Biochemist: Which surface of the target does this 71-residue minibinder cover? The target is a Bsp6I family type II restriction endonuclease from Nitrososphaerota, or possibly one domain of it.

Target: MLKYSDKIVVKGKKYDAVLLKAEKKDTPKLKKLYNAWLELKNGLKDFESRAPNLPEGISEGAFSLEFDCPRVLDVKGTAASYDCYNPKTHERIQIKATTIRYDLTSFGPDSVWDVLYLLDFYRDGKFDGTYDVYKIPNDLIYGHQISKTQTFRDQQKQGRRPRFGIKQKIIEKHNIKPVKTCKI

Starting binder: MSEEELFDEFEDLLYELEDLGSSEVIDLLEEKKKGFDFEVEDGQIIFYKDFNIEKTVEVLREVLEEVKEKQ

Structure prediction before any mutation:
Amino acid sequence: MLKYSDKIVVKGKKYDAVLLKAEKKDTPKLKKLYNAWLELKNGLKDFESRAPNLPEGISEGAFSLEFDCPRVLDVKGTAASYDCYNPKTHERIQIKATTIRYDLTSFGPDSVWDVLYLLDFYRDGKFDGTYDVYKIPNDLIYGHQISKTQTFRDQQKQGRRPRFGIKQKIIEKHNIKPVKTCKI
Amino acid sequence: MSEEELFDEFEDLLYELEDLGSSEVIDLLEEKKKGFDFEVEDGQIIFYKDFNIEKTVEVLREVLEEVKEKQ
């Protein structure tokens, strides 16, 4: 992983940022960290302990390497609520990862992004390092009925943390295909 | 009931319980949690591993009914 400073462009304005680039030589360590997480997750079942979340460094690192989009560590003069930056499109990227079948993905009330990706590591439950990458249309998520009376956007405006089953309610409902299937 | 219908009900039950937001909900969830793993954080019920959707919905239904009876 290569930490560096550079300018990023967001909606036509330049910002000083600290970025983290994943490089192809990072692949063996990323695989080792994924397998360590899997070993920990499986081992904790014997102790009746909750499974650990997949650390964001693993999922965002895998995405960053596969899509050549550096992770954003800091942006001067603004809160960086997004995970990666696309230097070719100038898009702010939000990444969510799931490792269970019935996952409710949660968002902060102030989360902003230009494009959202869901990384599905669960798939068939085999956990072999394979994950599907889905690009989530923003119009489908903001207008999604979270409850009978509120949309995703309604909850954000109220300072709440919207969450829902993106895999079932957006991806499967709208027959969205993965943009890529990858393997750590 | 299909898994899709159960998951829809699961989401609805979670939001209803979270909107109630009472310590009774948390206490009842802790009392009844069997066969699934979850945590309550910032008023949200969070799952950390794959779970049986049918059993989970059954527990959430019971919690909601018991909370409403005490109101």
């Amino acid at each position: 992983m290569l930490k560096y400073s550079d300018k990023i462009v967001v909606k036509g304005k330049k910002y000083d940022a600290v970025l983290l680039k994943a490089e192809k030589k990072d692949t063996p360590k990323l695989k080792k960290l994924y397998n360590a997480w899997l070993e920990l997750k499986n081992g904790l079942k014997d102790f009746e302990s909750r499974a650990p979340n997949l650390p964001e460094g693993i999922s965002e690192g895998a995405f960053s390497l596969e899509f050549d989009c550096p992770r954003v560590l800091d942006v001067k003069g603004t809160a960086a609520s997004y995970d990666c930056y696309n230097p070719k499109t100038h898009e702010r990227i939000q990444i969510k990862a799931t490792t269970i079948r019935y996952d409710l993905t949660s968002f902060g009330p102030d989360s902003v992004w230009d494009v959202l990706y869901l990384l599905d590591f669960y798939r068939d439950g085999k956990f072999d390092g394979t994950y599907d990458v889905y690009k989530i249309p923003n119009d489908l998520i903001y207008g999604h009925q979270i409850s009978k009376t509120q949309t995703f956007r309604d909850q954000q405006k109220q300072g709440r943390r919207p969450r829902f089953g993106i895999k079932q309610k957006i991806i499967e409902k709208h027959n969205i295909k993965p943009v890529k299937t990858c393997k750590i | 009931m299909s898994e899709e219908e159960l998951f829809d009900e699961f989401e609805d039950l979670l939001y209803e319980l979270e909107d109630l937001g009472s310590s009774e909900v948390i206490d009842l969830l802790e009392e009844k949690k069997k066969g699934f793993d979850f945590e309550v954080e910032d008023g949200q019920i969070i799952f950390y591993k794959d779970f049986n959707i049918e059993k989970t919905v059954e527990v959430l239904r019971e919690v909601l009914e018991e909370v409403k009876e005490k109101q």

Structural biologist: It covers mostly loops, where the target presents hydrophobic Y102, L104, I146 and F164 among positively charged R50, R160 and R163, with K169 on a neighbouring helix. The binder's first helix supplies much of the contact, helped by two strands, a loop and its third helix. All structures and binding outcomes here are computed rather than measured, so they may be mistaken.

Biochemist: The first mutant changes the binder's F to H at position 10 and E to K at position 18. What do those residues touch, and how does it fare?

Structural biologist: Both sit in the first helix, F10 against the target's L104 and E18 in a salt bridge with its R163. The mutant is predicted to bind far more weakly, so the start remains the running best. No reliable placement emerges. Histidine probably suits leucine less well, and lysine could repel arginine, but their effects cannot be separated.

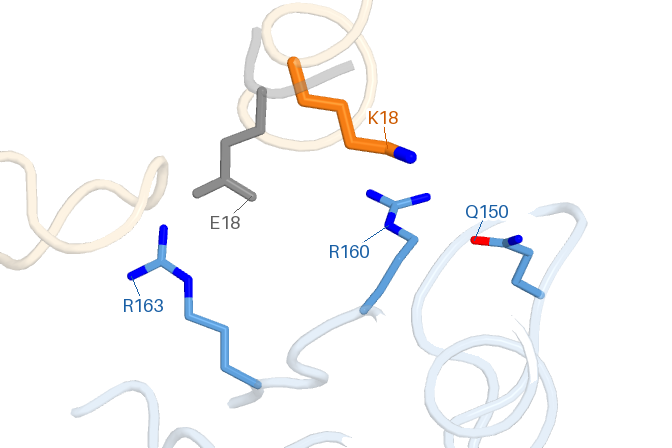
E to K at position 18, overlaid on the earlier pose, with the old side chain gray, the new one orange and target Q150, R160 and R163 blue. In every panel, a dashed line is a polar contact in that particular model; a bond that most other predictions lack is treated as absent in the text.

Biochemist: What about E to Y at position 18 with I to F at position 53?

Structural biologist: E18 pairs with target R163, and I53, in the third helix, rests on target Y102. This mutant scores below the running best and is dropped. Its docking is uncertain, though tyrosine cannot keep the salt bridge, and phenylalanine might crowd Y102.

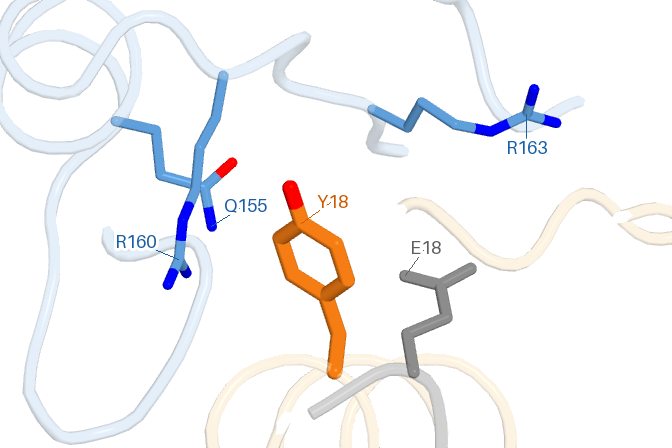
E to Y at position 18, with target Q155, R160 and R163.

Biochemist: And E to K at position 4 with D to E at position 37?

Structural biologist: E4, in the first helix, has no steady partner on the target, while loop residue D37 grazes target S49 and R50. The pair is predicted to strengthen binding, and both mutations enter the running best. K4 also lacks a steady contact, and E37 lies near the target's E48, a like charge. The contacts do not explain the gain.

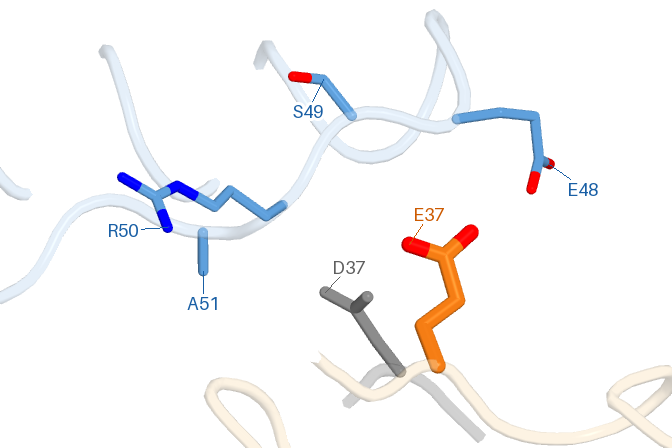
D to E at position 37, with target E48, S49, R50 and A51.

Biochemist: What happens with E to M at both positions 3 and 11?

Structural biologist: Both are in the first helix. In the running best, E3 forms a salt bridge with target R101 and both packs against and hydrogen-bonds to Y102. E11 lies against target L104, F164 and K169, pairing with that lysine's charge and hydrogen-bonding to the G165 backbone. The mutations are expected to reduce affinity greatly and are discarded. The pose is unresolved, but methionine plausibly cannot replace those polar bonds.

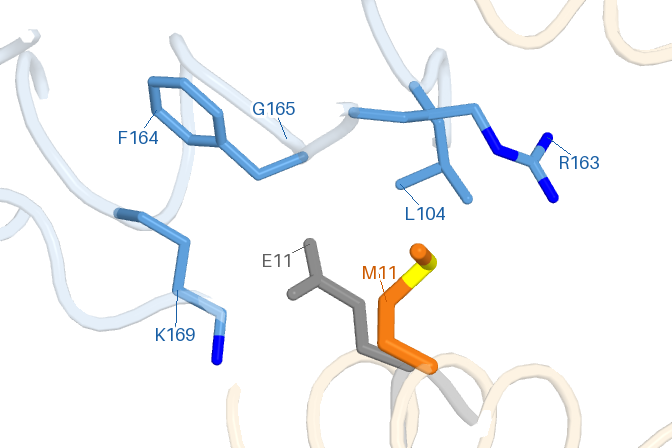
E to M at position 11, overlaid on the earlier pose, with target L104, F164, G165 and K169.

Biochemist: Next come Q to G at position 44, Y to D at position 48 and E to A at position 69.

Structural biologist: Q44, in the second strand, hydrogen-bonds to target S106 and the R161 backbone and leans on R163. Loop residue Y48 lies against target R50, and E69, in the third helix, has no lasting contact. This is expected to be a much weaker binder, so the running best stands. With no dependable pose, I can only suggest that glycine loosens the strand or that R50 loses a useful aromatic partner.

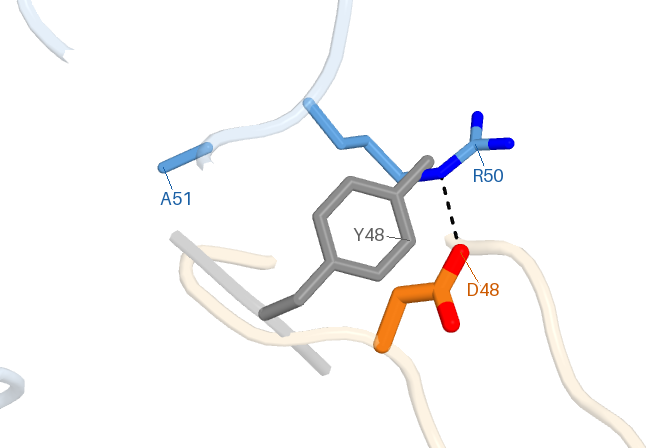
Y to D at position 48, with target R50 and A51.

Biochemist: How about D to E at position 8 with I to F at position 53?

Structural biologist: D8, in the first helix, forms a salt bridge with target K169, and I53 touches target Y102. The mutant is predicted to bind more weakly and is set aside. Its placement is unclear. Both mutants with F53 fall behind, which casts suspicion on the larger ring, although neither tests it alone.

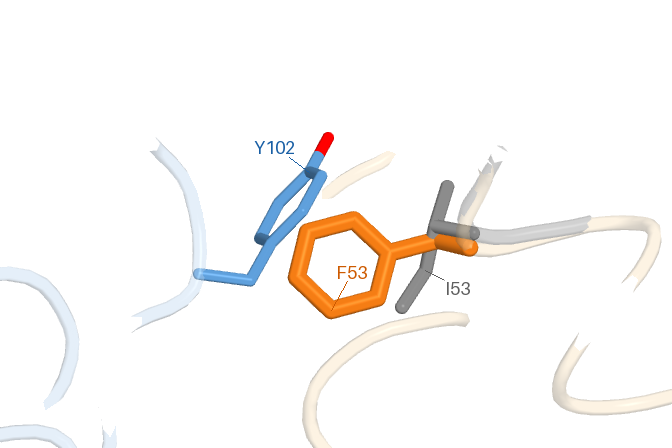
I to F at position 53, overlaid on the earlier pose, with target Y102.

Biochemist: And E to L at position 30 with K to P at position 49?

Structural biologist: E30, in the second helix, makes no steady target contact, and loop residue K49 only brushes target S49, A51 and I100. This pair scores far below the running best and is not kept. No trustworthy complex emerges. Proline might distort the loop carrying the binder's Y48, D50 and F51, all of which touch the target, but the leucine could also contribute.

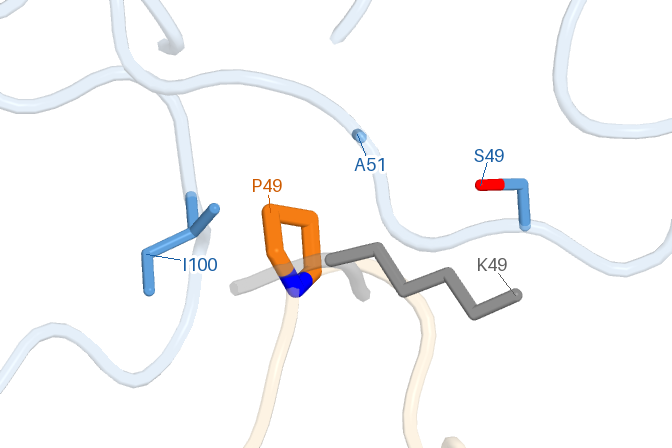
K to P at position 49, with target S49, A51 and I100.

Biochemist: What about D to E at position 19, D to K at position 27 and I to M at position 46?

Structural biologist: D19, in the first helix, pairs with target R160 in the starting design but scarcely reaches it in the running best. D27, in the second helix, has no regular contact, and I46, in the second strand, grazes target R163. The mutant is predicted to bind much more tightly and becomes the running best. E19 forms a salt bridge with R160, while K27 and M46 add no contacts and the binder's E39 loses its bridge to target R50. Glutamate's extra reach is a plausible reason, though the three mutations are not tested separately.

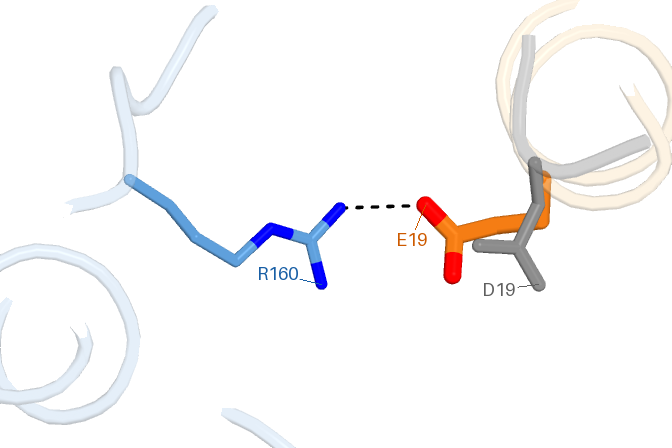
D to E at position 19, with target R160.

Biochemist: Then Y to N at position 15, E to D at position 18 and S to E at position 23?

Structural biologist: Y15, in the first helix, lies against target I146 and S147 and hydrogen-bonds to the serine. E18 pairs with target R163, and S23, in the second helix, has no steady contact. These mutations are predicted to weaken binding sharply and are dropped. N15 hydrogen-bonds to the I146 backbone, D18 keeps the bridge and E23 finds no partner. The binder shifts, losing the hydrogen bond from its E3 to target Y102 and packing against target K169. Removing the tyrosine ring may unseat the helix.

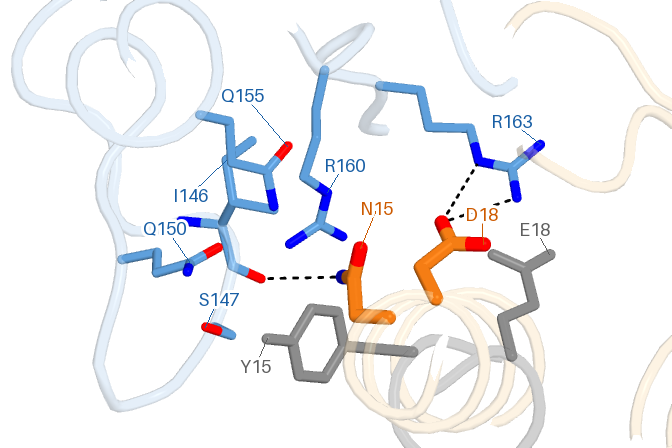
Y to N at position 15 and E to D at position 18, with target I146, S147, R160 and R163.

Biochemist: What comes of I to V at position 26 with Q to A at position 44?

Structural biologist: I26, in the second helix, has no persistent target contact, and Q44 by now only skims target R163. The pair is expected to enhance affinity, and both mutations join the running best. V26 and A44 touch the target no more than their predecessors, so the contacts offer no explanation. Glutamine does seem dispensable at 44 here, and alanine may hold a strand better than the earlier glycine.

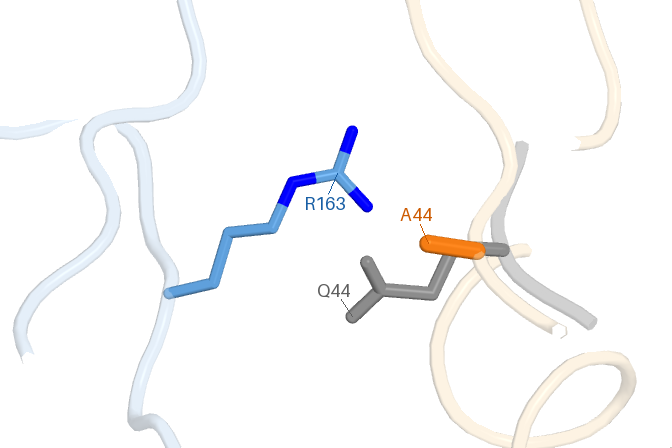
Q to A at position 44, with target R163.

Biochemist: And F to M at position 10 with L to K at position 64?

Structural biologist: F10 rests on target L104, while L64, in the third helix, has no steady target contact. The mutant is expected to be a far weaker binder and is discarded. M10 still meets L104 and K64 gains no contact, but the pose moves, and the binder's E3 loses its polar bonds to target R101 and Y102. Flexible methionine may seat the helix less firmly, or lysine may disturb the binder's own packing.

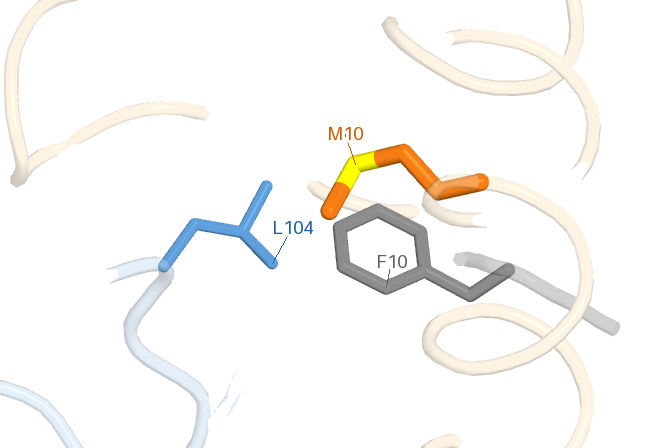
F to M at position 10, with target L104.

Biochemist: What about Y to N at position 15 and E to D at position 18, leaving 23 alone?

Structural biologist: Y15 covers target I146 and S147, and E18 bridges to target R163. This mutant scores far below the running best, which stays. D18 keeps the bridge, but N15 hardly reaches I146 or R163, and a shift takes the binder's F7 off target G165 and Q168. A large predicted loss therefore does not require the mutation at 23, and the shorter side chains probably fit this surface poorly.

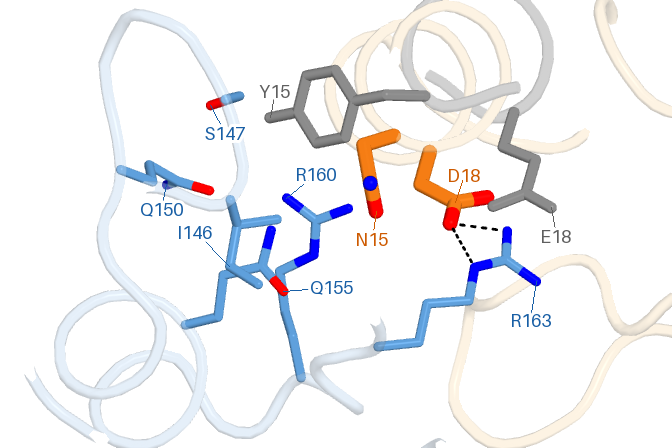
Y to N at position 15 and E to D at position 18, with target I146, S147, R160 and R163.

Biochemist: How does E to D at position 18 fare with E to I at position 30?

Structural biologist: E18 pairs with target R163, and E30 has no stable target partner. The mutant is predicted to bind much more weakly and is not kept. D18 retains the bridge and I30 gains no contact, so the contacts leave the loss unexplained.

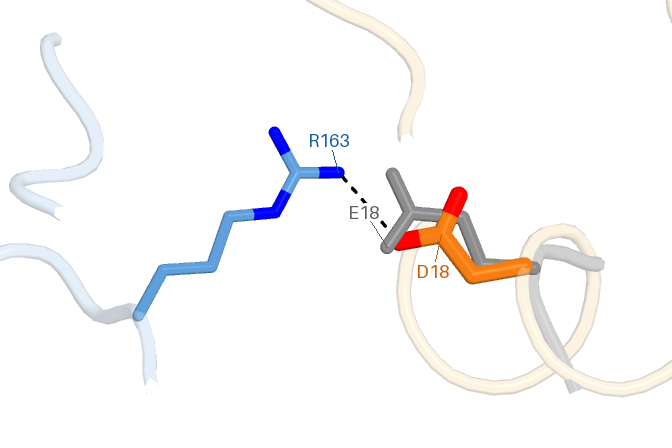
E to D at position 18, with target R163.

Biochemist: And F to M at position 10, F to V at position 51 and L to K at position 64?

Structural biologist: F10 meets target L104, loop residue F51 lies against target Y102, and L64 has no steady contact. The combination is expected to reduce affinity greatly, leaving the running best unchanged. M10 keeps its contact, neither V51 nor K64 holds one, and the pose shifts. The mutations at 10 and 64 already give a large loss together, so the cost of valine is unclear.

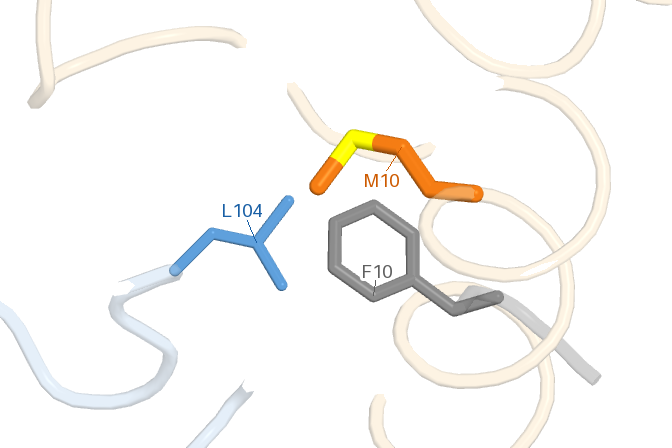
F to M at position 10, with target L104.

Biochemist: What about E to D at position 18 with F to Q at position 36?

Structural biologist: E18 bridges to target R163, and loop residue F36 leans on target E48. The pair is predicted to weaken binding greatly and is dropped. Q36 loses that contact, although D18 now bridges to both target R160 and R163, and the binder's Y15 gains a hydrogen bond to target Q150. Those additions may not offset the missing ring or aspartate's shorter reach.

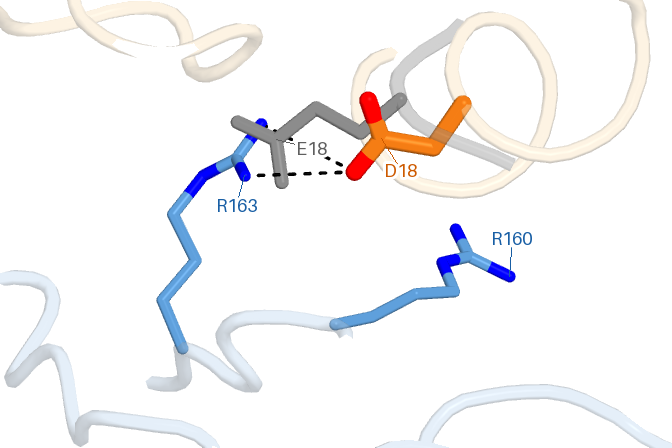
E to D at position 18, with the old binder overlaid on the new pose beside target R160 and R163.

Biochemist: Which design is best overall?

Structural biologist: The one carrying E to K at position 4, D to E at positions 19 and 37, I to V at position 26, D to K at position 27, Q to A at position 44 and I to M at position 46. It is predicted to bind far more tightly than the start, with a confidently modelled interface.

Final binder: MSEKELFDEFEDLLYELEELGSSEVVKLLEEKKKGFEFEVEDGAIMFYKDFNIEKTVEVLREVLEEVKEKQ

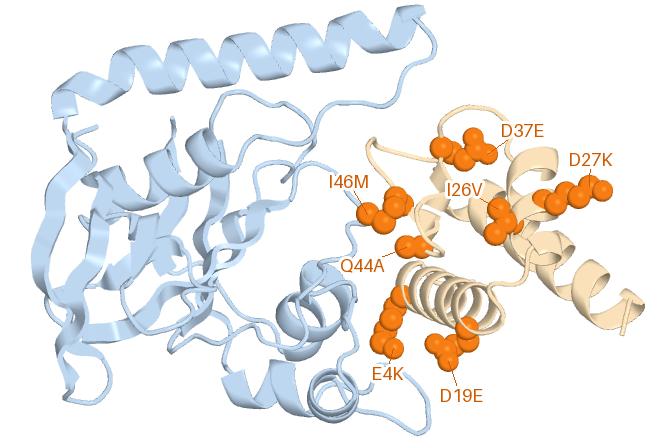
The final complex, with the target pale blue, the binder pale orange and side chains that differ from the start as orange spheres.

Biochemist: So what does this target want from a binder?

Structural biologist: The predictions favor a first helix with acids facing the target's positive charges: E3 at R101, D8 and E11 at K169, E18 at R163 and E19 at R160. Length seems to matter as well as charge. Glutamate at 19 is part of the largest gain, and every mutant with aspartate at 18 scores far below its running best despite keeping the bridge.

They also favor keeping the binder's hydrophobic contacts: F7, F51 and I53 around target Y102, F10 on target L104 and Y15 on target I146. The binder's F36 and Y48 lay rings against target E48 and R50, and its I45 backbone hydrogen-bonds to target R163, with a small alanine sufficing at 44.

They argue against removing those acids, replacing the rings with smaller or polar side chains, enlarging 53, or placing glycine at 44, proline at 49 or lysine at 64. Every mutant combines mutations, so each preference at a single position remains an inference.